# Mutating a minibinder against a BlaI/MecI/CopY family regulator

The target is a BlaI/MecI/CopY family transcriptional regulator from unclassified Acidobacteriota.

Target sequence: MLTPLELDIMKAVWQRSPTTVREVQEAIRPGRQLAYTTVMTTMDRLCQKGFVTRILRARTHYYDPAVDYTVVRDEAVQILIKSFFGSKEKLKEFLDGEGSEFLPRPAPEPLPRSGFDETLL

Starting binder, the first working design: SEEEDIAESVELIKEIKEKVKDSPELVEESDSLIDLVKKKLKGVYAKIVRYILKNLAANPPPGFVMNGFNIITILIDMSNNQ

This is the structural model for those sequences.
């Protein structure tokens, strides 16, 4: 899964491609004031993860998306449903005004009392 | 309401930020997310985001927090690209 910084960079790439490190740096600047080298390192990491491709043209690296935004979005929605709601039906109930009491995970399980604590340490 | 959900979301992010203060990356992402929530979070997504943040604040292992922040960022983007 992408980090929020990686996602902000990918949004800049999806909005303008092919793109450069400088163009991405400028595009994210209102919300992220990062050094050029930090943006470059992150874009090269995204390339290693398979989210962008990089080509060299006229001494400049150009980046294109290798993964569509909708793929990233749909994965995040599936994780949202599973982790925080349990099912699509539970999310729908939450949106309809039911669900302020729903937690995506049960509380940490109680101590393993069945076979574990016969000695009761 | 949307306004109440946004306000509570900001306070929950501040709570999470304190709990993850040993991670400079998560501290920075918390500040970035506060700004994003204040400026761009809209509609029914504010209710969802508040719920996620409430869950993260109650159980904040750093990996879980980062994944939650990523999901929230996507939800805010969805709220603005309807």
């Amino acid at each position: 899964m992408l980090t929020p910084l990686e996602l902000d960079i990918m949004k800049a790439v999806w909005q303008r491609s092919p793109t450069t490190v400088r163009e991405v740096q400028e595009a994210i600047r209102p919300g992220r004031q990062l050094a050029y080298t930090t943006v470059m390192t992150t874009m090269d990491r995204l390339c290693q993860k398979g989210f962008v491709t990089r080509i060299l043209r006229a001494r400049t690296h150009y980046y294109d998306p290798a993964v569509d935004y909708t793929v990233v979005r749909d994965e995040a929605v599936q994780i949202l449903i599973k982790s925080f709601f349990g099912s699509k039906e539970k999310l729908k109930e939450f949106l309809d005004g039911e669900g302020s009491e729903f937690l995506p995970r049960p509380a940490p399980e109680p101590l393993p009392r069945s076979g574990f604590d016969e000695t009761l340490l | 309401s949307e306004e109440e959900d946004i306000a509570e979301s900001v306070e929950l992010i501040k709570e999470i930020k304190e709990k993850v203060k040993d991670s400079p990356e998560l501290v920075e992402e918390s500040d970035s997310l506060i700004d994003l929530v204040k400026k761009k979070l809209k509609g029914v997504y504010a209710k969802i985001v508040r719920y996620i943040l409430k869950n993260l604040a109650a159980n904040p292992p750093p990996g879980f927090v980062m994944n939650g922040f990523n999901i929230i960022t996507i939800l805010i983007d969805m709220s603005n690209n309807q």

All structures and binding effects here are computed, not measured.

1. Q: What are the binder mutations S32T and L56M likely to do to binding? A: Likely little, so the working design stays. S32 only grazes target R32, and threonine finds no lasting contact. Methionine at 56 rests against target F84 as leucine does, suggesting that either hydrophobic side chain serves. Elsewhere, binder D77 loses its hydrogen bond to target Y69.

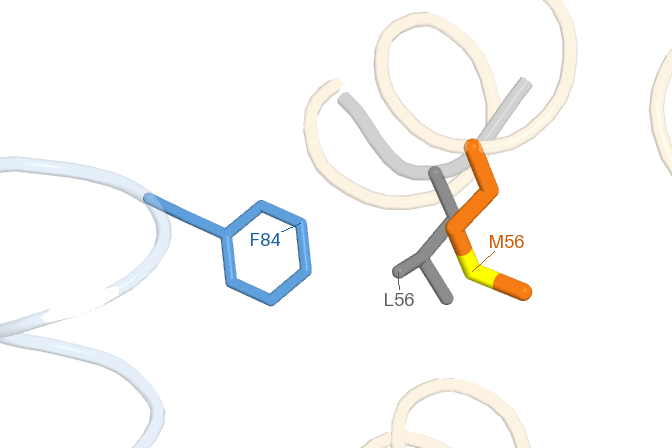
L56M beside target F84, with the old side chain in gray, the new one in orange and the target in blue. Here and below, any dashes link polar atoms that lie close in one sampled model; a bond that most other predictions lack is treated as absent in the text.

2. Q: Are K47Y and I52M bad news for binding? A: The prediction is neither good nor bad, and neither mutation is kept. Tyrosine at 47 gives up lysine's hydrogen bond to the backbone of target F94, but still touches that residue and reaches target E98, perhaps an even trade. Methionine at 52 preserves isoleucine's contacts with target L80 and F84.

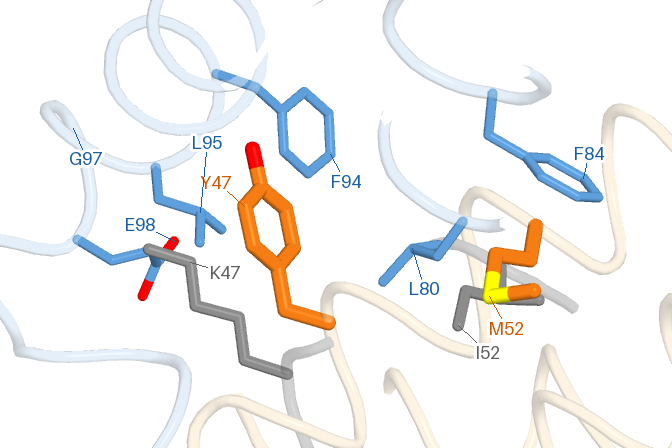
K47Y and I52M with target L80, F84, F94 and E98.

3. Q: Where does the mutant with L56Q and N70F land relative to the working design? A: Far below it in predicted binding, so it is dropped. L56 lies against target F84, while N70 nestles against target M1 through P4 and hydrogen-bonds to the backbone of L2. The mutant cannot be placed reliably on the target. Making 56 polar or making 70 bulky could each be costly, and this pair cannot separate them.

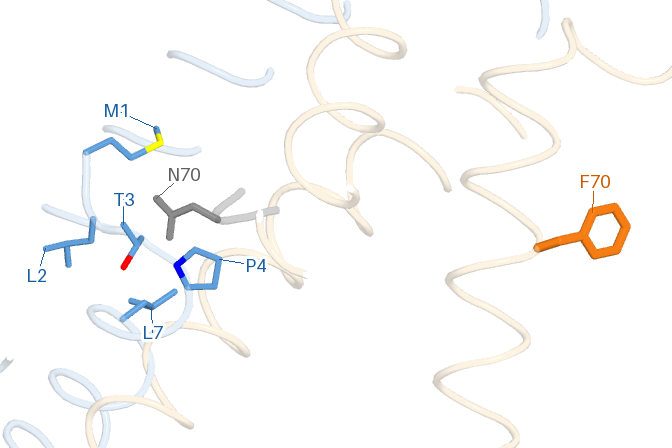
N70F, overlaid on the working design's pose, with target M1, L2, T3, P4 and L7.

4. Q: Is binding impaired by N55I and N67F? A: Yes, predicted binding is impaired, and both asparagines stay. N55 touches target F84, and N67 touches target M1. Hydrophobic replacements might seem to suit such partners, but the mutant's modelled position is too uncertain to show what goes amiss.

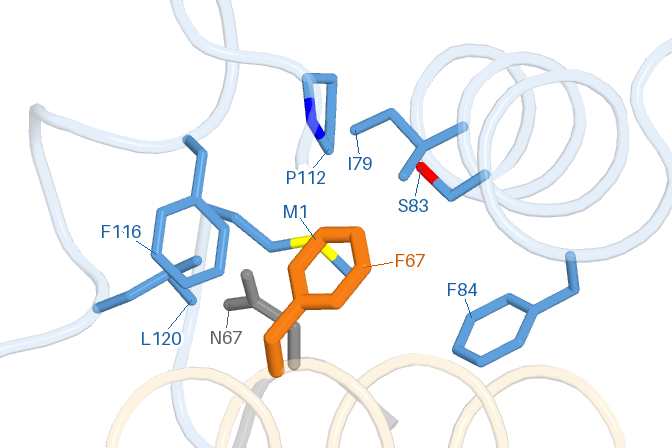
N67F with target M1, I79, S83 and F84.

5. Q: Does Y51S undermine what the working design does well? A: Yes, it severely undermines predicted binding and is rejected. Y51 sits among target F84, F85, F94 and F102, and hydrogen-bonds to the backbone of F84 and L103. The mutant has no dependable bound structure. Serine keeps a hydroxyl, but probably lacks the reach and surface to do either job.

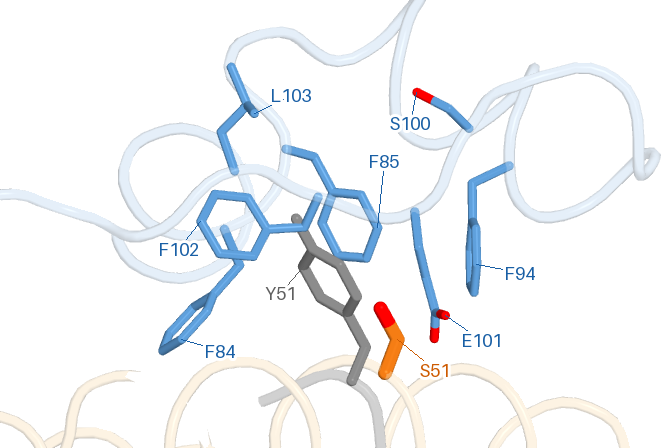
Y51S with target F84, F85, F94, F102 and L103.

6. Q: Would I74L hurt the binder's grip? A: Yes, it is expected to weaken binding, so I74 stays. This isoleucine, on the binder's fourth helix, fits against target L7, R73 and A76. Leucine's placement is uncertain, but it has the same size with different branching, which suggests that shape matters here.

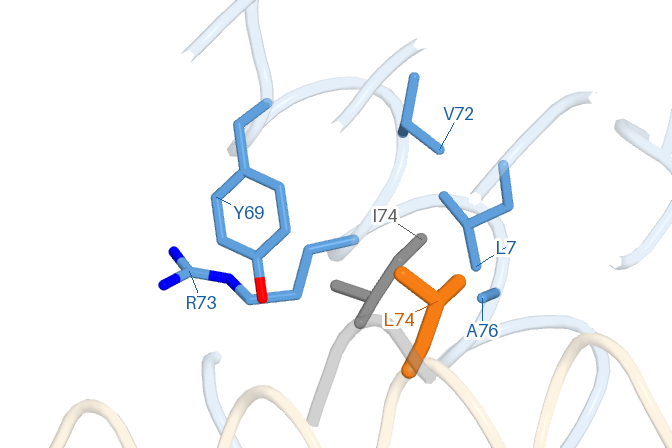
I74L with target L7, R73 and A76.

7. Q: What are Y51V and I71E likely to do to binding? A: Likely diminish it greatly, and neither is kept. No trustworthy pose emerges. Valine removes the ring that meets the target's phenylalanines, while glutamate puts a charge where I71 touches the target's nonpolar M1, I79 and L80. Either could account for the loss.

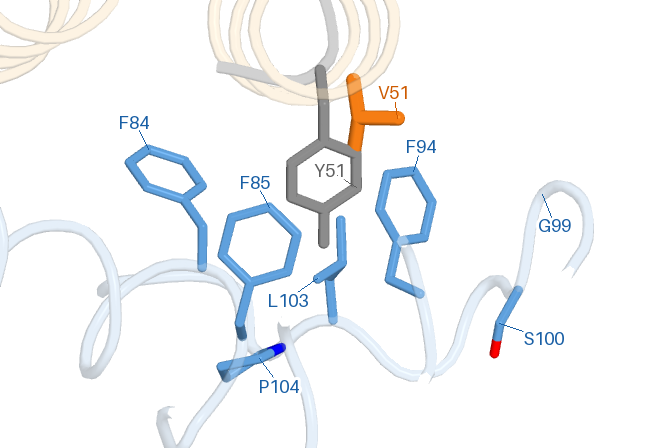
Y51V with target F84, F85, F94 and L103.

8. Q: Is Y51W bad news for binding? A: Yes, the prediction is bad news, so tyrosine remains. Tryptophan's contacts are unclear. It costs less than serine, perhaps because an aromatic ring still suits the target's phenylalanines, but it is bulkier than tyrosine and lacks its hydroxyl.

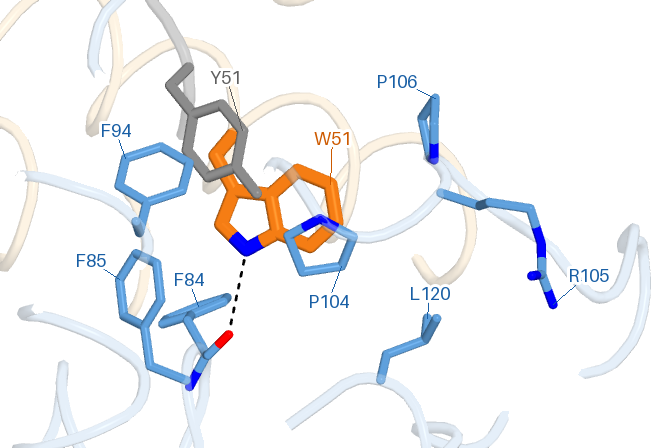
Y51W with target F84, F85, F94 and P104.

9. Q: Where does the Y51L mutant land relative to the working design? A: Far below it in computed binding, and it is set aside. The model cannot settle on a bound arrangement. Leucine offers neither a flat ring nor a side-chain hydrogen bond, so hydrophobicity alone appears insufficient here.

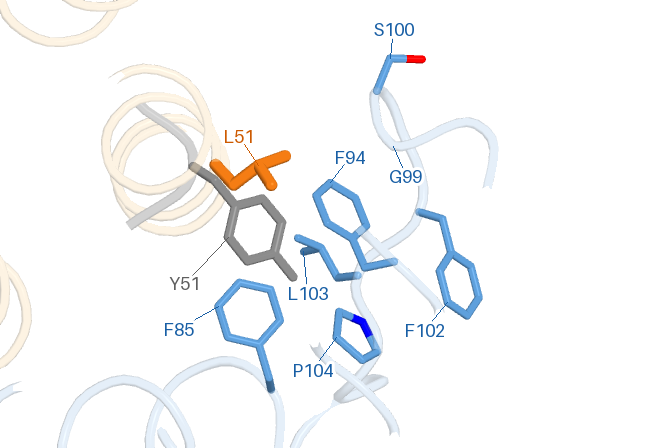
Y51L with target F85, F94, F102 and L103.

10. Q: Is binding impaired by I52M and I71N? A: Yes, heavily in the prediction, and both are discarded. There is no reliable structure to inspect, but I52M is tolerated in mutant 2, so suspicion falls on I71N. Like glutamate, polar asparagine is probably a poor partner for target M1, I79 and L80.

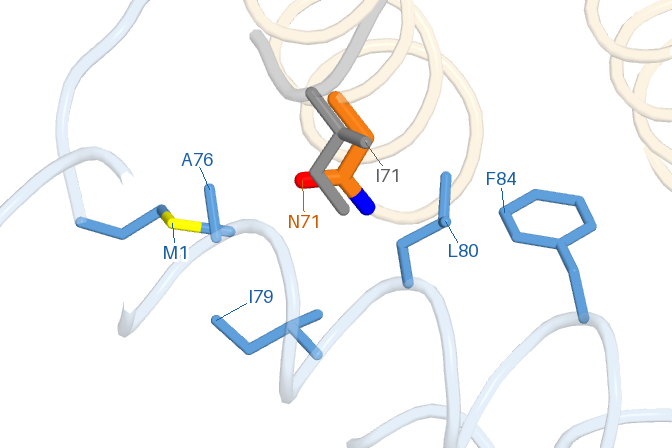
I71N with target M1, I79 and L80.

11. Q: Does I52V undermine what the working design does well? A: No, it builds on it with a large predicted gain, and becomes the working design. Isoleucine touches target L80 and F84, whereas the smaller valine touches only F84. Losing a contact does not explain the gain. Possibly the shorter side chain lets the binder's third helix settle more comfortably than isoleucine or methionine allows.

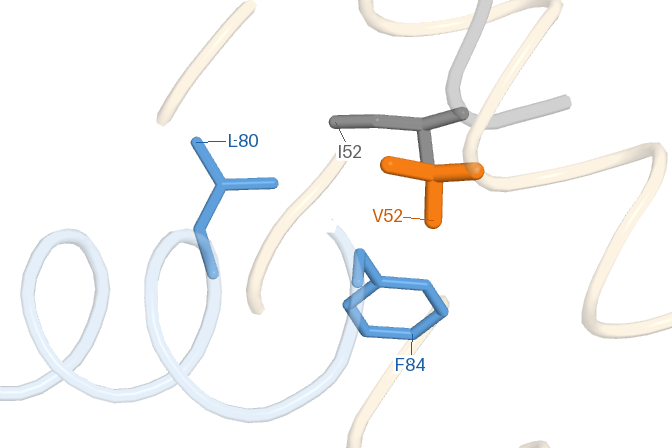
I52V with target L80 and F84.

12. Q: Would I48Y hurt the binder's grip? A: Yes, modelled binding weakens sharply, so I48 stays. In the working design it tucks against target L80, F85 and L95. The mutant's pose is uncertain, but a large ring with a polar tip may simply not fit this hydrophobic patch.

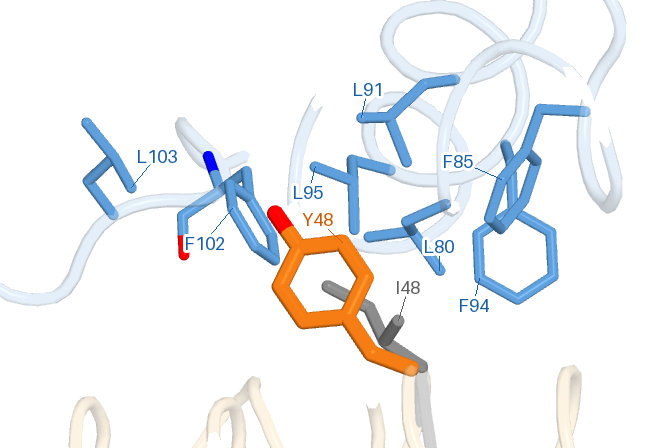
I48Y, overlaid on the working design's pose, with target L80, F85 and L95.

13. Q: What is T73H likely to do to binding? A: Likely enhance it, and it joins I52V in the working design. Threonine touches target L7, while histidine leans on target P4. Aromatic rings often sit well against proline, which may explain the benefit.

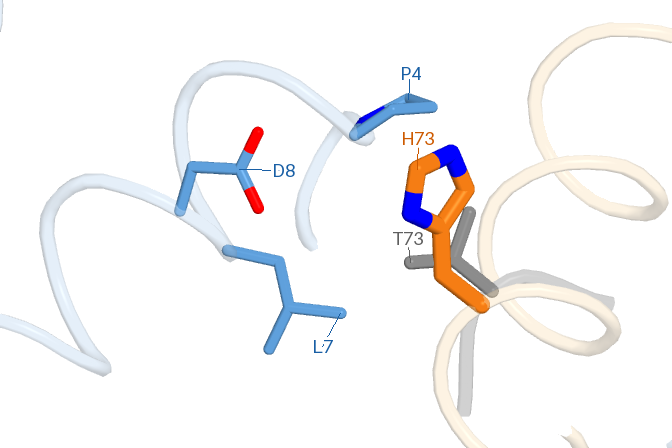
T73H with target P4, L7 and D8.

14. Q: Is S32I bad news for binding? A: No, the prediction is good news, and it is carried forward. Serine has no persistent target contact, whereas isoleucine reaches target R32. Arginine has a hydrocarbon stem beneath its charged tip, and isoleucine may cover it in a way that the smaller threonine of mutant 1 cannot.

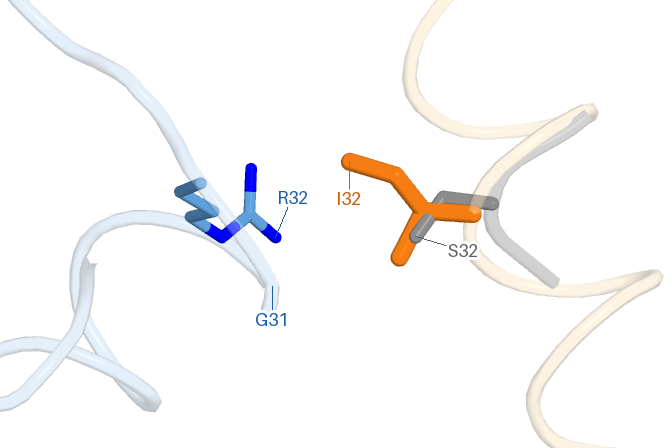
S32I with target G31 and R32.

15. Q: Where does the mutant with P61S and N70F land relative to the working design? A: Above it in predicted binding, and both mutations are kept. Loop position 61 makes no stable target contact before or after. N70 touches target M1 and P4 and hydrogen-bonds to the L2 backbone; phenylalanine instead spreads across target M1, L2, L7, V72 and A76. Meanwhile, binder V44 gains contact with target L95, and binder I71 loses target M1. The broader hydrophobic packing plausibly drives the gain, though neither mutation is tested alone. The loss in mutant 3 may therefore reflect L56Q or the earlier background.

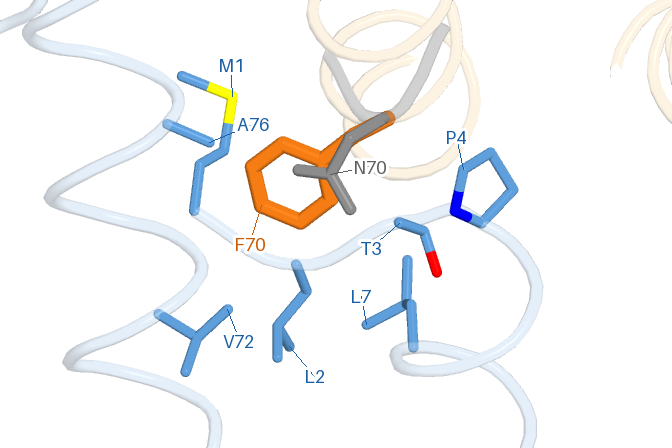
N70F with target M1, L2, L7, V72 and A76.

16. Q: Is binding impaired by F64G? A: No, predicted binding is preserved, and the working design stays as it is. F64 touches target F84, A107 and P108, and glycine keeps none of these contacts. They apparently contribute little, so a visible contact need not be an important one.

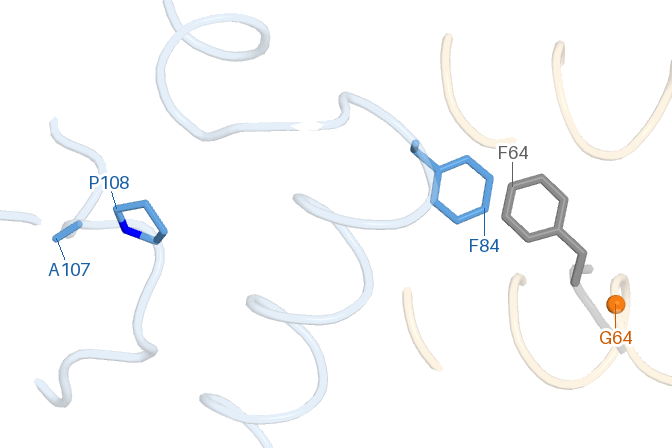
F64G with target F84, A107 and P108.

The best design overall carries S32I, I52V, P61S, N70F and T73H. It is predicted to bind far better than the start, with a confidently modelled interface.

Final sequence: SEEEDIAESVELIKEIKEKVKDSPELVEESDILIDLVKKKLKGVYAKIVRYVLKNLAANPSPGFVMNGFFIIHILIDMSNNQ

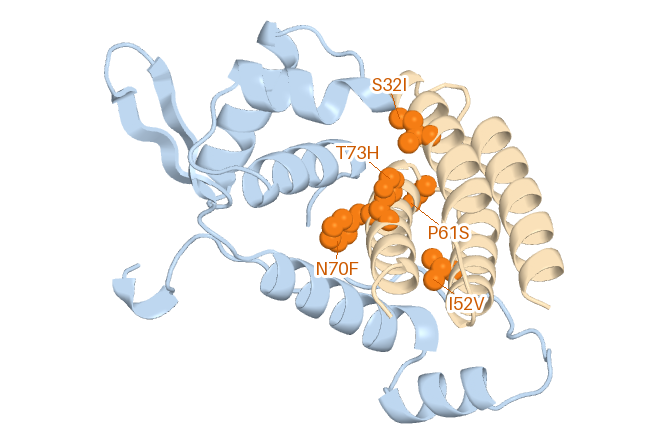
The final complex, with the target in pale blue, the binder in pale orange and side chains that differ from the start as orange spheres.

What does this target want from a binder? The predictions favor closely fitted hydrophobic side chains on the binder's third and fourth helices. On the third, Y51 supplies both a ring and a hydrogen bond among the target's phenylalanines, flanked by isoleucine at 48, a compact valine at 52 and leucine or methionine at 56. On the fourth, they favor isoleucine at 71 and 74, histidine at 73 beside target P4 and, in the final background, phenylalanine at 70. Isoleucine at binder position 32 adds packing against target R32.

The modelled interface also has salt bridges, whose contributions are untested: binder E29 with target R32, binder R50 and K54 with target E101, and binder D77 with target K11.

The predictions argue against replacing binder Y51, putting a bulky ring at 48 or shifting the branch at 74. More tentatively, since the evidence comes from paired mutations, they disfavor polar residues at 56 and 71, and making 55 and 67 hydrophobic together.